# A minibinder for a Bacteroidota/Chlorobiota nucleic acid-binding protein

Target sequence: MTDANIWIDLHNADLLDAAFELDHTTWHTPNIIVRDEVLTVDRDLLVDLGLDVRTLSGDELNQILTLNGRYPQPSPKDLSVLVVADADNGIVVSGDGPLRAAAEAEEMTVHGVLWILDRLVEEPIITENRAVTALNAMLQQGARLPDEPVENRLDDWRSS

Starting binder: NDPTALTPGQRALTKRMVRRGKAEMPVLKARSRRLKRAGADSRAVDKRYRDMRIFLELVYETFL

All structures and binding outcomes here are computed predictions, not measurements.

## The binder's second helix and opening loop

Trial 1. Is there any binding benefit from R to T at position 48 plus F to Y at position 63? Binder R48 hydrogen-bonds to the backbone of target P72 and Q73, while F63 rests against target L56, S57, G58 and L61.

Prediction: None. The pair is a liability, and the starting design remains the incumbent. T48 has no stable contact, while Y63 hydrogen-bonds to the target's L56 backbone. Threonine is probably too short to replace arginine, but this trial cannot separate the substitutions.

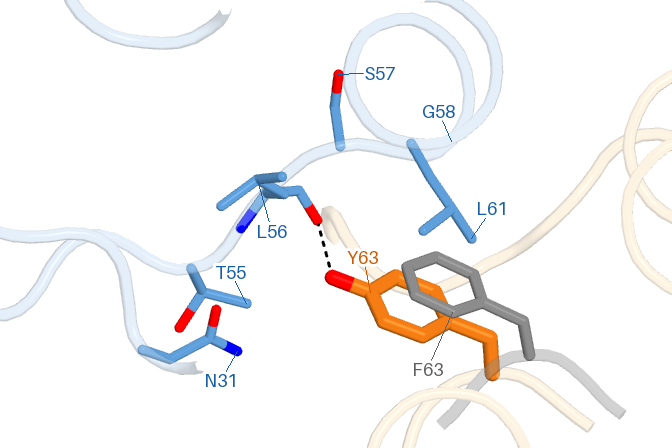
F to Y at position 63 near target L56 and L61, with the old side chain gray, the new one orange and target residues blue. Here and below, any dashes link polar atoms that lie close in one sampled model; some don't hold up in repeat predictions, and the text doesn't count them.

Trial 2. Does R to M at position 43 retain, exceed or fall short of the incumbent's binding? Binder R43 lies near the like charge of target R144.

Prediction: It retains it. Methionine makes no lasting target contact, so the repulsion it removes was probably minor.

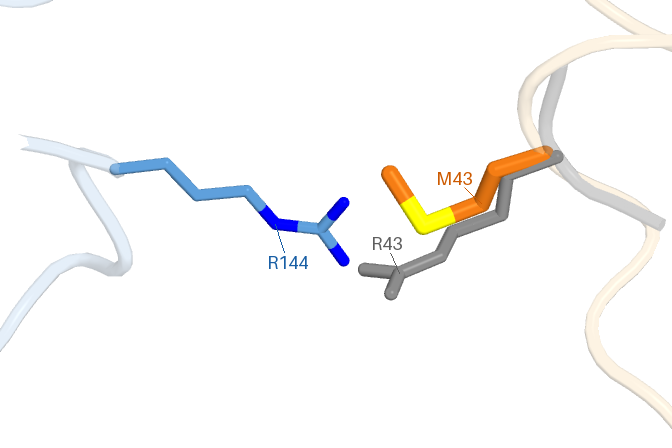
R to M at position 43, with target R144.

Trial 3. Does F to Y at position 63, on its own, weaken or strengthen binding? The phenylalanine lies against target L56 through G58, and L61.

Prediction: Neither; binding is steady. Tyrosine still touches target L56 and L61 and adds the backbone hydrogen bond. This points to the substitution at position 48 as the likely cost in trial 1.

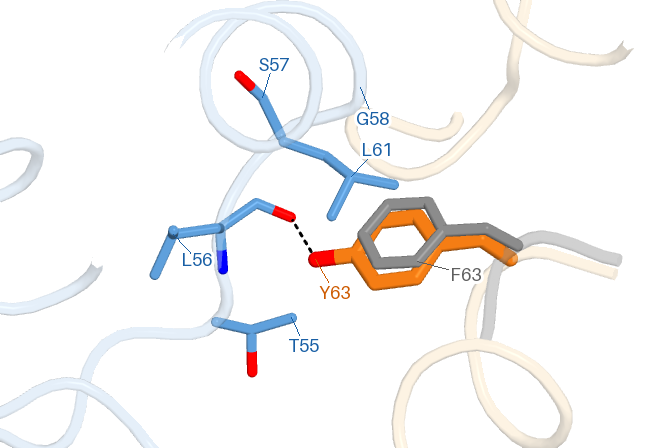
F to Y at position 63, with target L56, S57, G58 and L61.

Trial 4. What happens to binding with M to Y at position 52? Binder M52 leans on target P76.

Prediction: It likely stays put. Tyrosine covers the same proline, while binder F55 loses touch with target I64. Either side chain seems to supply enough nonpolar surface.

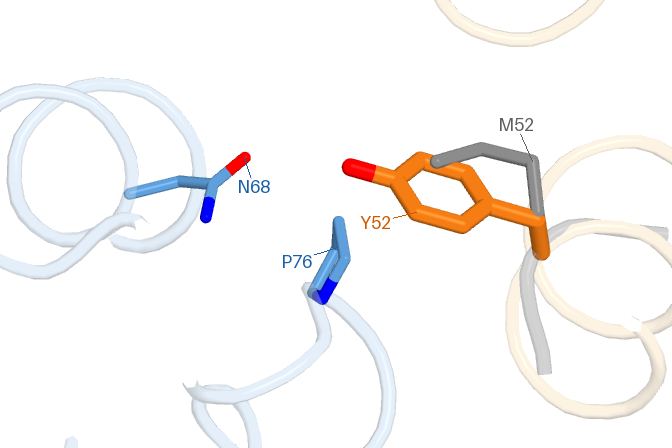
M to Y at position 52, with target N68 and P76.

Trial 5. If I introduce P to M at position 3, does binding go down? This binder loop residue shares a backbone hydrogen bond with target G58.

Prediction: No, it holds steady. Methionine keeps the bond, which needs no particular side chain.

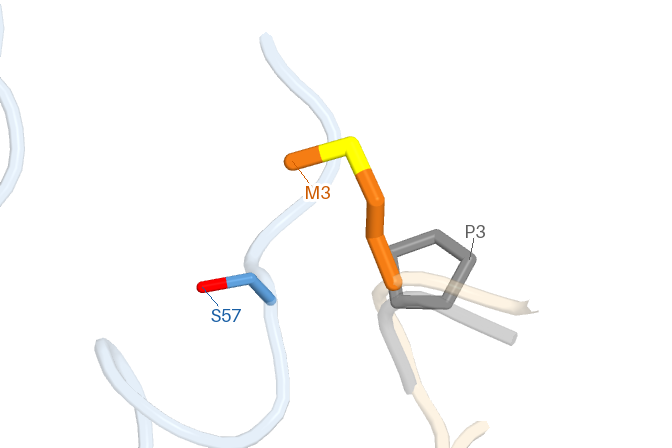
P to M at position 3, with target S57.

Trial 6. Before I order K to H at position 47 with F to D at position 63, do they hurt binding? Binder K47 forms a salt bridge with target D78 and sits near target K77; F63 covers target L56 and L61.

Prediction: Yes, binding suffers badly, and no reliable bound arrangement emerges. Placing a carboxylate against leucines is plausibly costly, though the lysine substitution may also contribute.

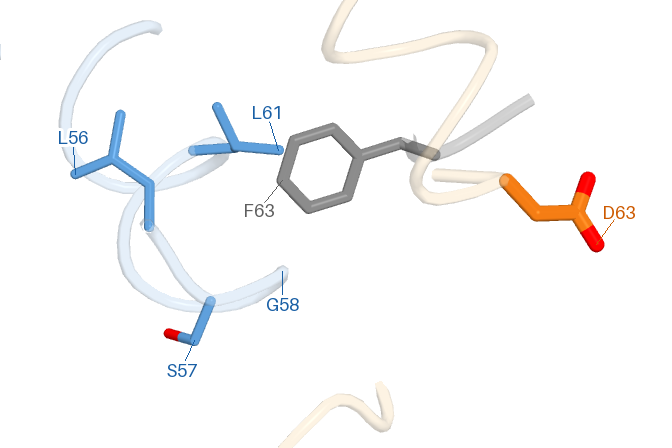
F to D at position 63, with target L56, S57, G58 and L61.

## The face against target I32 through E37

Trial 7. Does binding benefit from L to Q at position 58? Binder L58 nestles against target I32 and R35.

Prediction: No benefit, no harm. Glutamine keeps both contacts and hydrogen-bonds to R35, which may offset its less hydrophobic character.

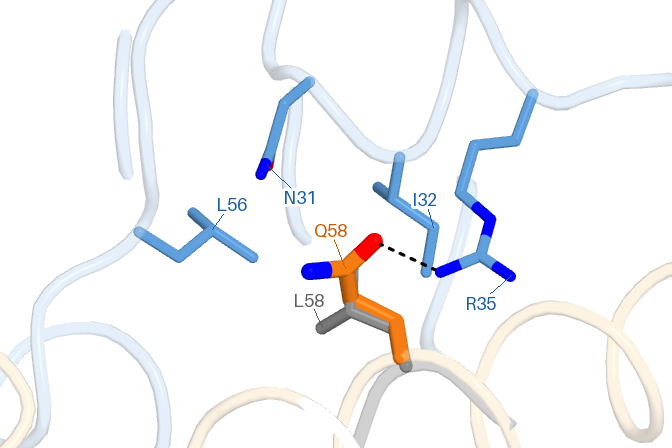
L to Q at position 58, with target N31, I32, R35 and L56.

Trial 8. Does R to I at position 53 with F to L at position 55 retain, exceed or fall short of the incumbent's binding? Binder R53 pairs with target E37, and F55 touches target I32, L61, I64, L65 and P76.

Prediction: The variant retains it. I53 has no persistent contact and L55 reaches only I32 and P76, while binder V59 gains target L61. The contacts do not fully explain why these losses are tolerated.

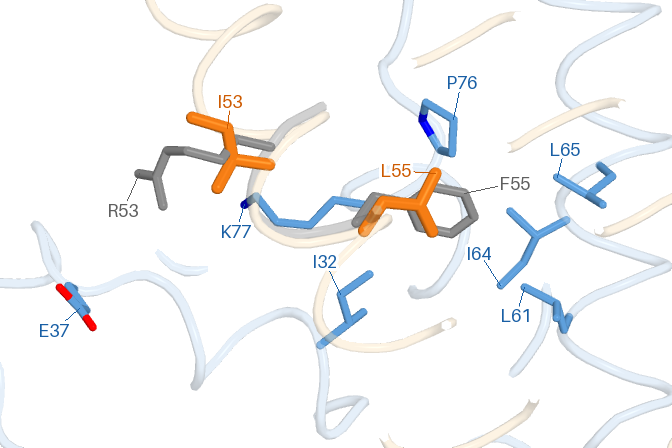
F to L at position 55 and R to I at position 53, with target I32, E37, L65 and P76.

Trial 9. Does E to S at position 61 weaken or strengthen binding? Binder E61 makes a salt bridge with target R35.

Prediction: Neither. Serine only grazes R35, suggesting that this bridge contributes little.

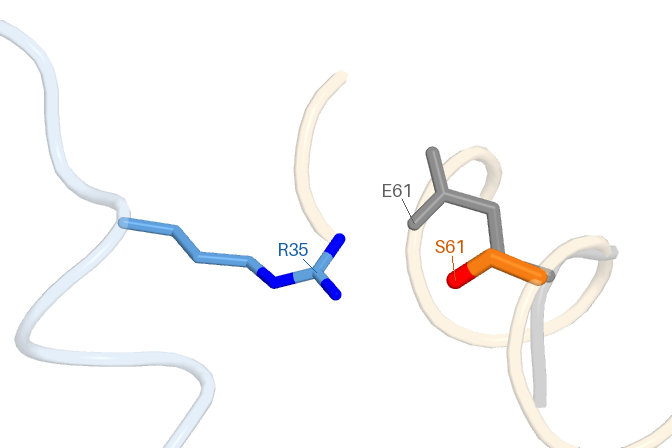
E to S at position 61, with target R35.

Trial 10. What happens to binding with I to R at position 54? Binder I54 sits against target I32, R35, D36 and K77.

Prediction: It likely goes up, and this variant becomes the incumbent. R54 forms a salt bridge with target D36, and the binder shifts. Its opening loop leaves target G58, while binder L13 meets target G58 and N62. Arginine probably suits this charged spot better than isoleucine, though the repositioning may matter too.

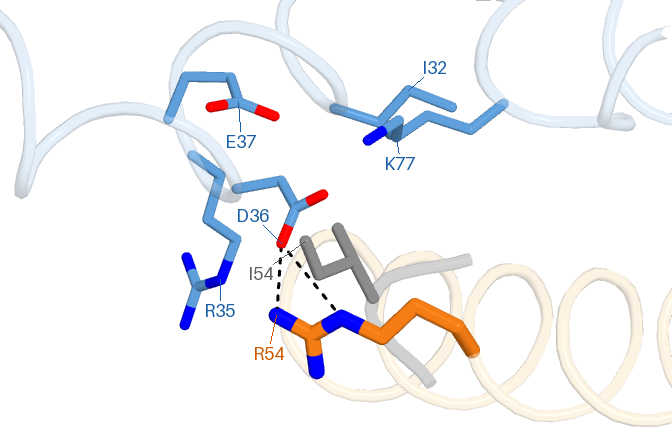
I to R at position 54, with target I32, R35, D36, E37 and K77.

## The latter part of the second helix

Trial 11. If I introduce F to I at position 63, does binding go down? In the incumbent, F63 contacts target L56 and L61.

Prediction: Yes, it drops steeply, leaving no dependable docked structure. Hydrophobicity alone appears insufficient; the patch may need an aromatic ring's reach and flat face.

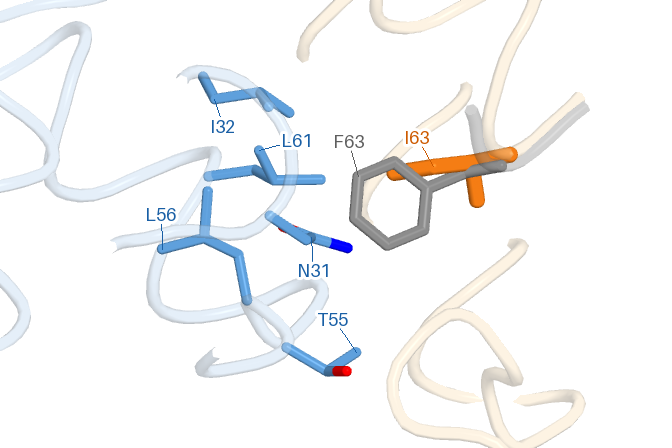
F to I at position 63, overlaid on the earlier design's pose, with target I32, L56 and L61.

Trial 12. Before D to N at position 51 and E to L at position 61 go on the order sheet, do they hurt binding? Binder D51 now touches target S75, and E61 lies against target R35.

Prediction: No, they are essentially neutral together. Both contacts persist, so neither seems to need a negative charge.

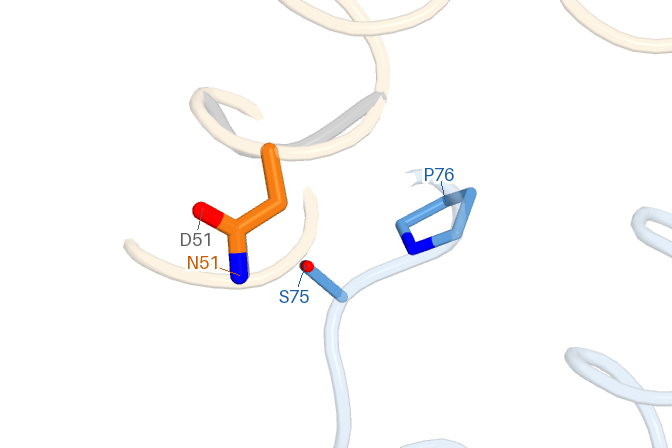
D to N at position 51, with target S75 and P76.

Trial 13. Is there any benefit from T to E at position 62 with F to Y at position 63? Binder T62 touches target I32, and F63 touches target L56 and L61.

Prediction: Yes, binding benefits, and the new incumbent carries both substitutions alongside R54. E62 forms a salt bridge with target R35, and both new residues hydrogen-bond to target N31. Y63 also bonds to the target's L56 backbone while staying against L61. This polar network may explain the gain. Tyrosine alone was neutral before the binder shifted, but neither substitution is tested alone here.

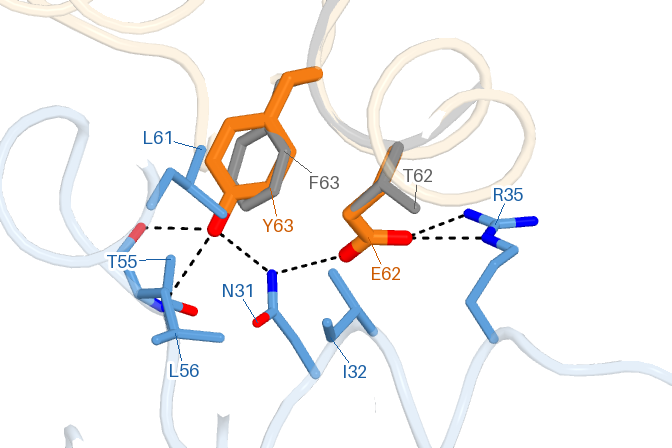
F to Y at position 63 and T to E at position 62, with target N31, R35, L56 and L61.

## The binder's first helix

Trial 14. Does L to R at position 13 retain, exceed or fall short of the incumbent's binding? Binder L13 rests on target G58, and its backbone hydrogen-bonds to target N62.

Prediction: It falls short. Arginine keeps those contacts and adds a salt bridge with target D59, but binder Q10 loses its bond to the G58 backbone. The bridge may not repay that loss and the cost of stripping water from a charge.

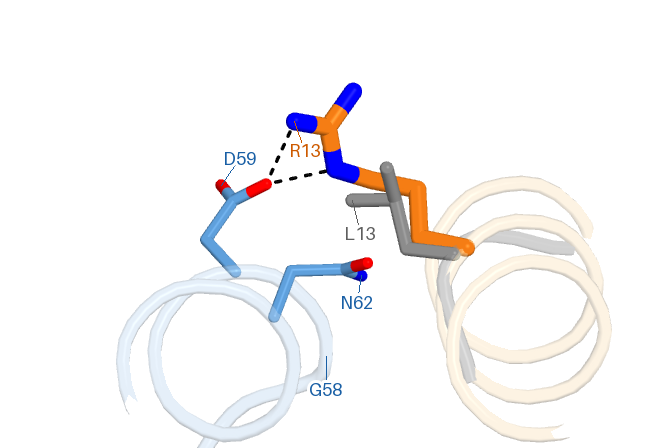
L to R at position 13, with target G58, D59 and N62.

Trial 15. Does M to F at position 17 weaken or strengthen binding? Binder M17 fits against target L61, N62 and L65.

Prediction: It weakens it greatly. Phenylalanine still touches both leucines, but binder F55 loses target L65. The rigid ring may crowd a site that flexible methionine fits, although these modest contact changes hardly explain so large a drop.

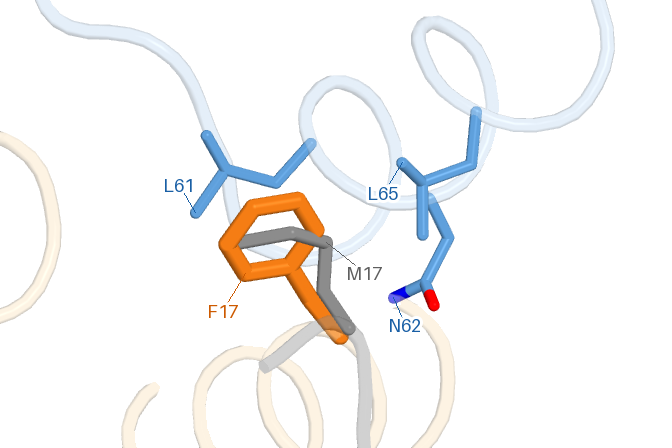
M to F at position 17, with target L61, N62 and L65.

## Beside target R35

Trial 16. What happens to binding with E to K at position 61? Binder E61 now only brushes target R35.

Prediction: It likely stays put, despite a new salt bridge with target E37. Serine, leucine and lysine have all been tolerated here, suggesting a peripheral position.

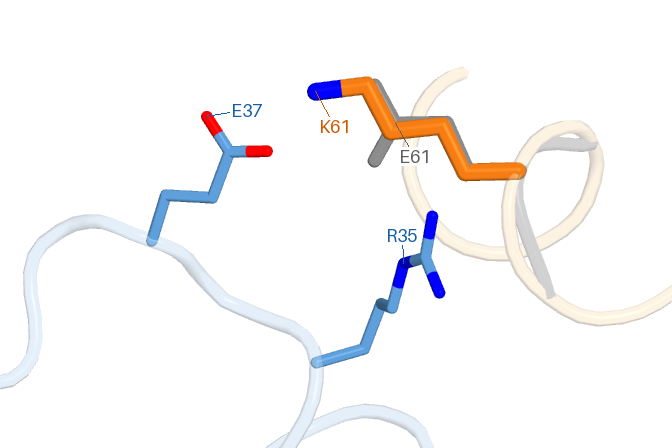
E to K at position 61, with target R35 and E37.

Trial 17. If I introduce E to Y at position 62, does binding go down? Binder E62 hydrogen-bonds to target N31 and pairs with target R35.

Prediction: Yes, it drops. Tyrosine touches both residues but makes neither the hydrogen bond nor the salt bridge, suggesting that glutamate's polar interactions matter.

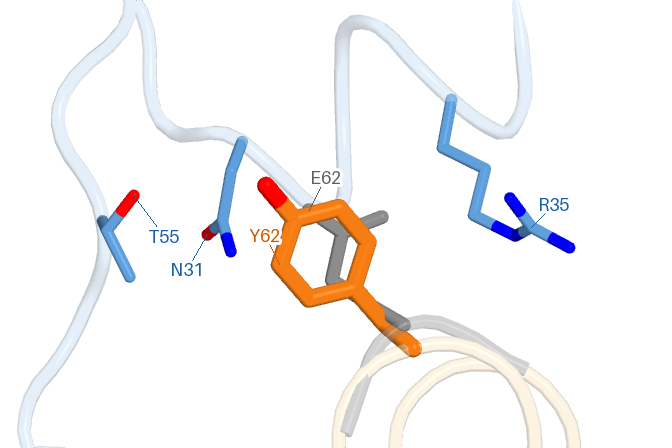
E to Y at position 62, with target N31, R35 and T55.

## What this target wants

The best design is the trial 13 variant, carrying I to R at position 54, T to E at position 62 and F to Y at position 63. It is predicted to bind far better than the start, with a confidently modelled interface.

Final binder: NDPTALTPGQRALTKRMVRRGKAEMPVLKARSRRLKRAGADSRAVDKRYRDMRRFLELVYEEYL

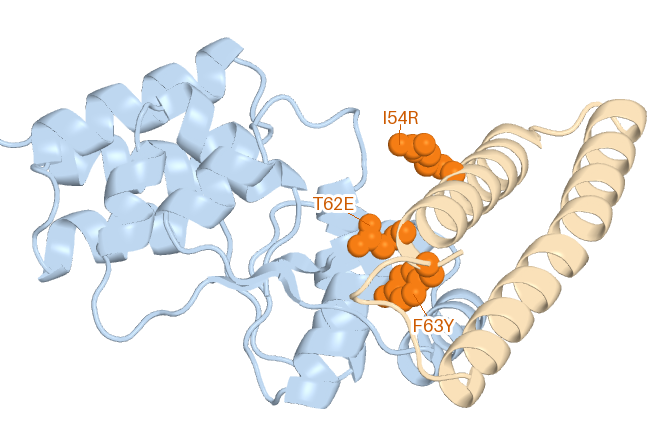
The final complex, with the target pale blue, the binder pale orange and side chains that differ from the start as orange spheres.

The predictions favor a nonpolar center bordered by well-placed polar groups. Binder M17, M52, F55 and V59 together cover target I32, L61, I64, L65 and P76. Flexible methionine is preferred to phenylalanine at 17, whereas 52 and 55 allow some variation. Position 63 favors an aromatic ring beside target L56 and L61.

Around that center, the models favor arginine at binder position 54 for target D36, and glutamate at 62 for target N31 and R35. Binder L13 rests on target G58, and arginine is probably worth keeping at 48, near target P72.

The predictions argue against isoleucine and probably aspartate at binder position 63, phenylalanine at 17, arginine at 13 and tyrosine at 62. A new salt bridge is not enough by itself: the one added at 61 brings no predicted gain, and the one at 13 accompanies a predicted loss.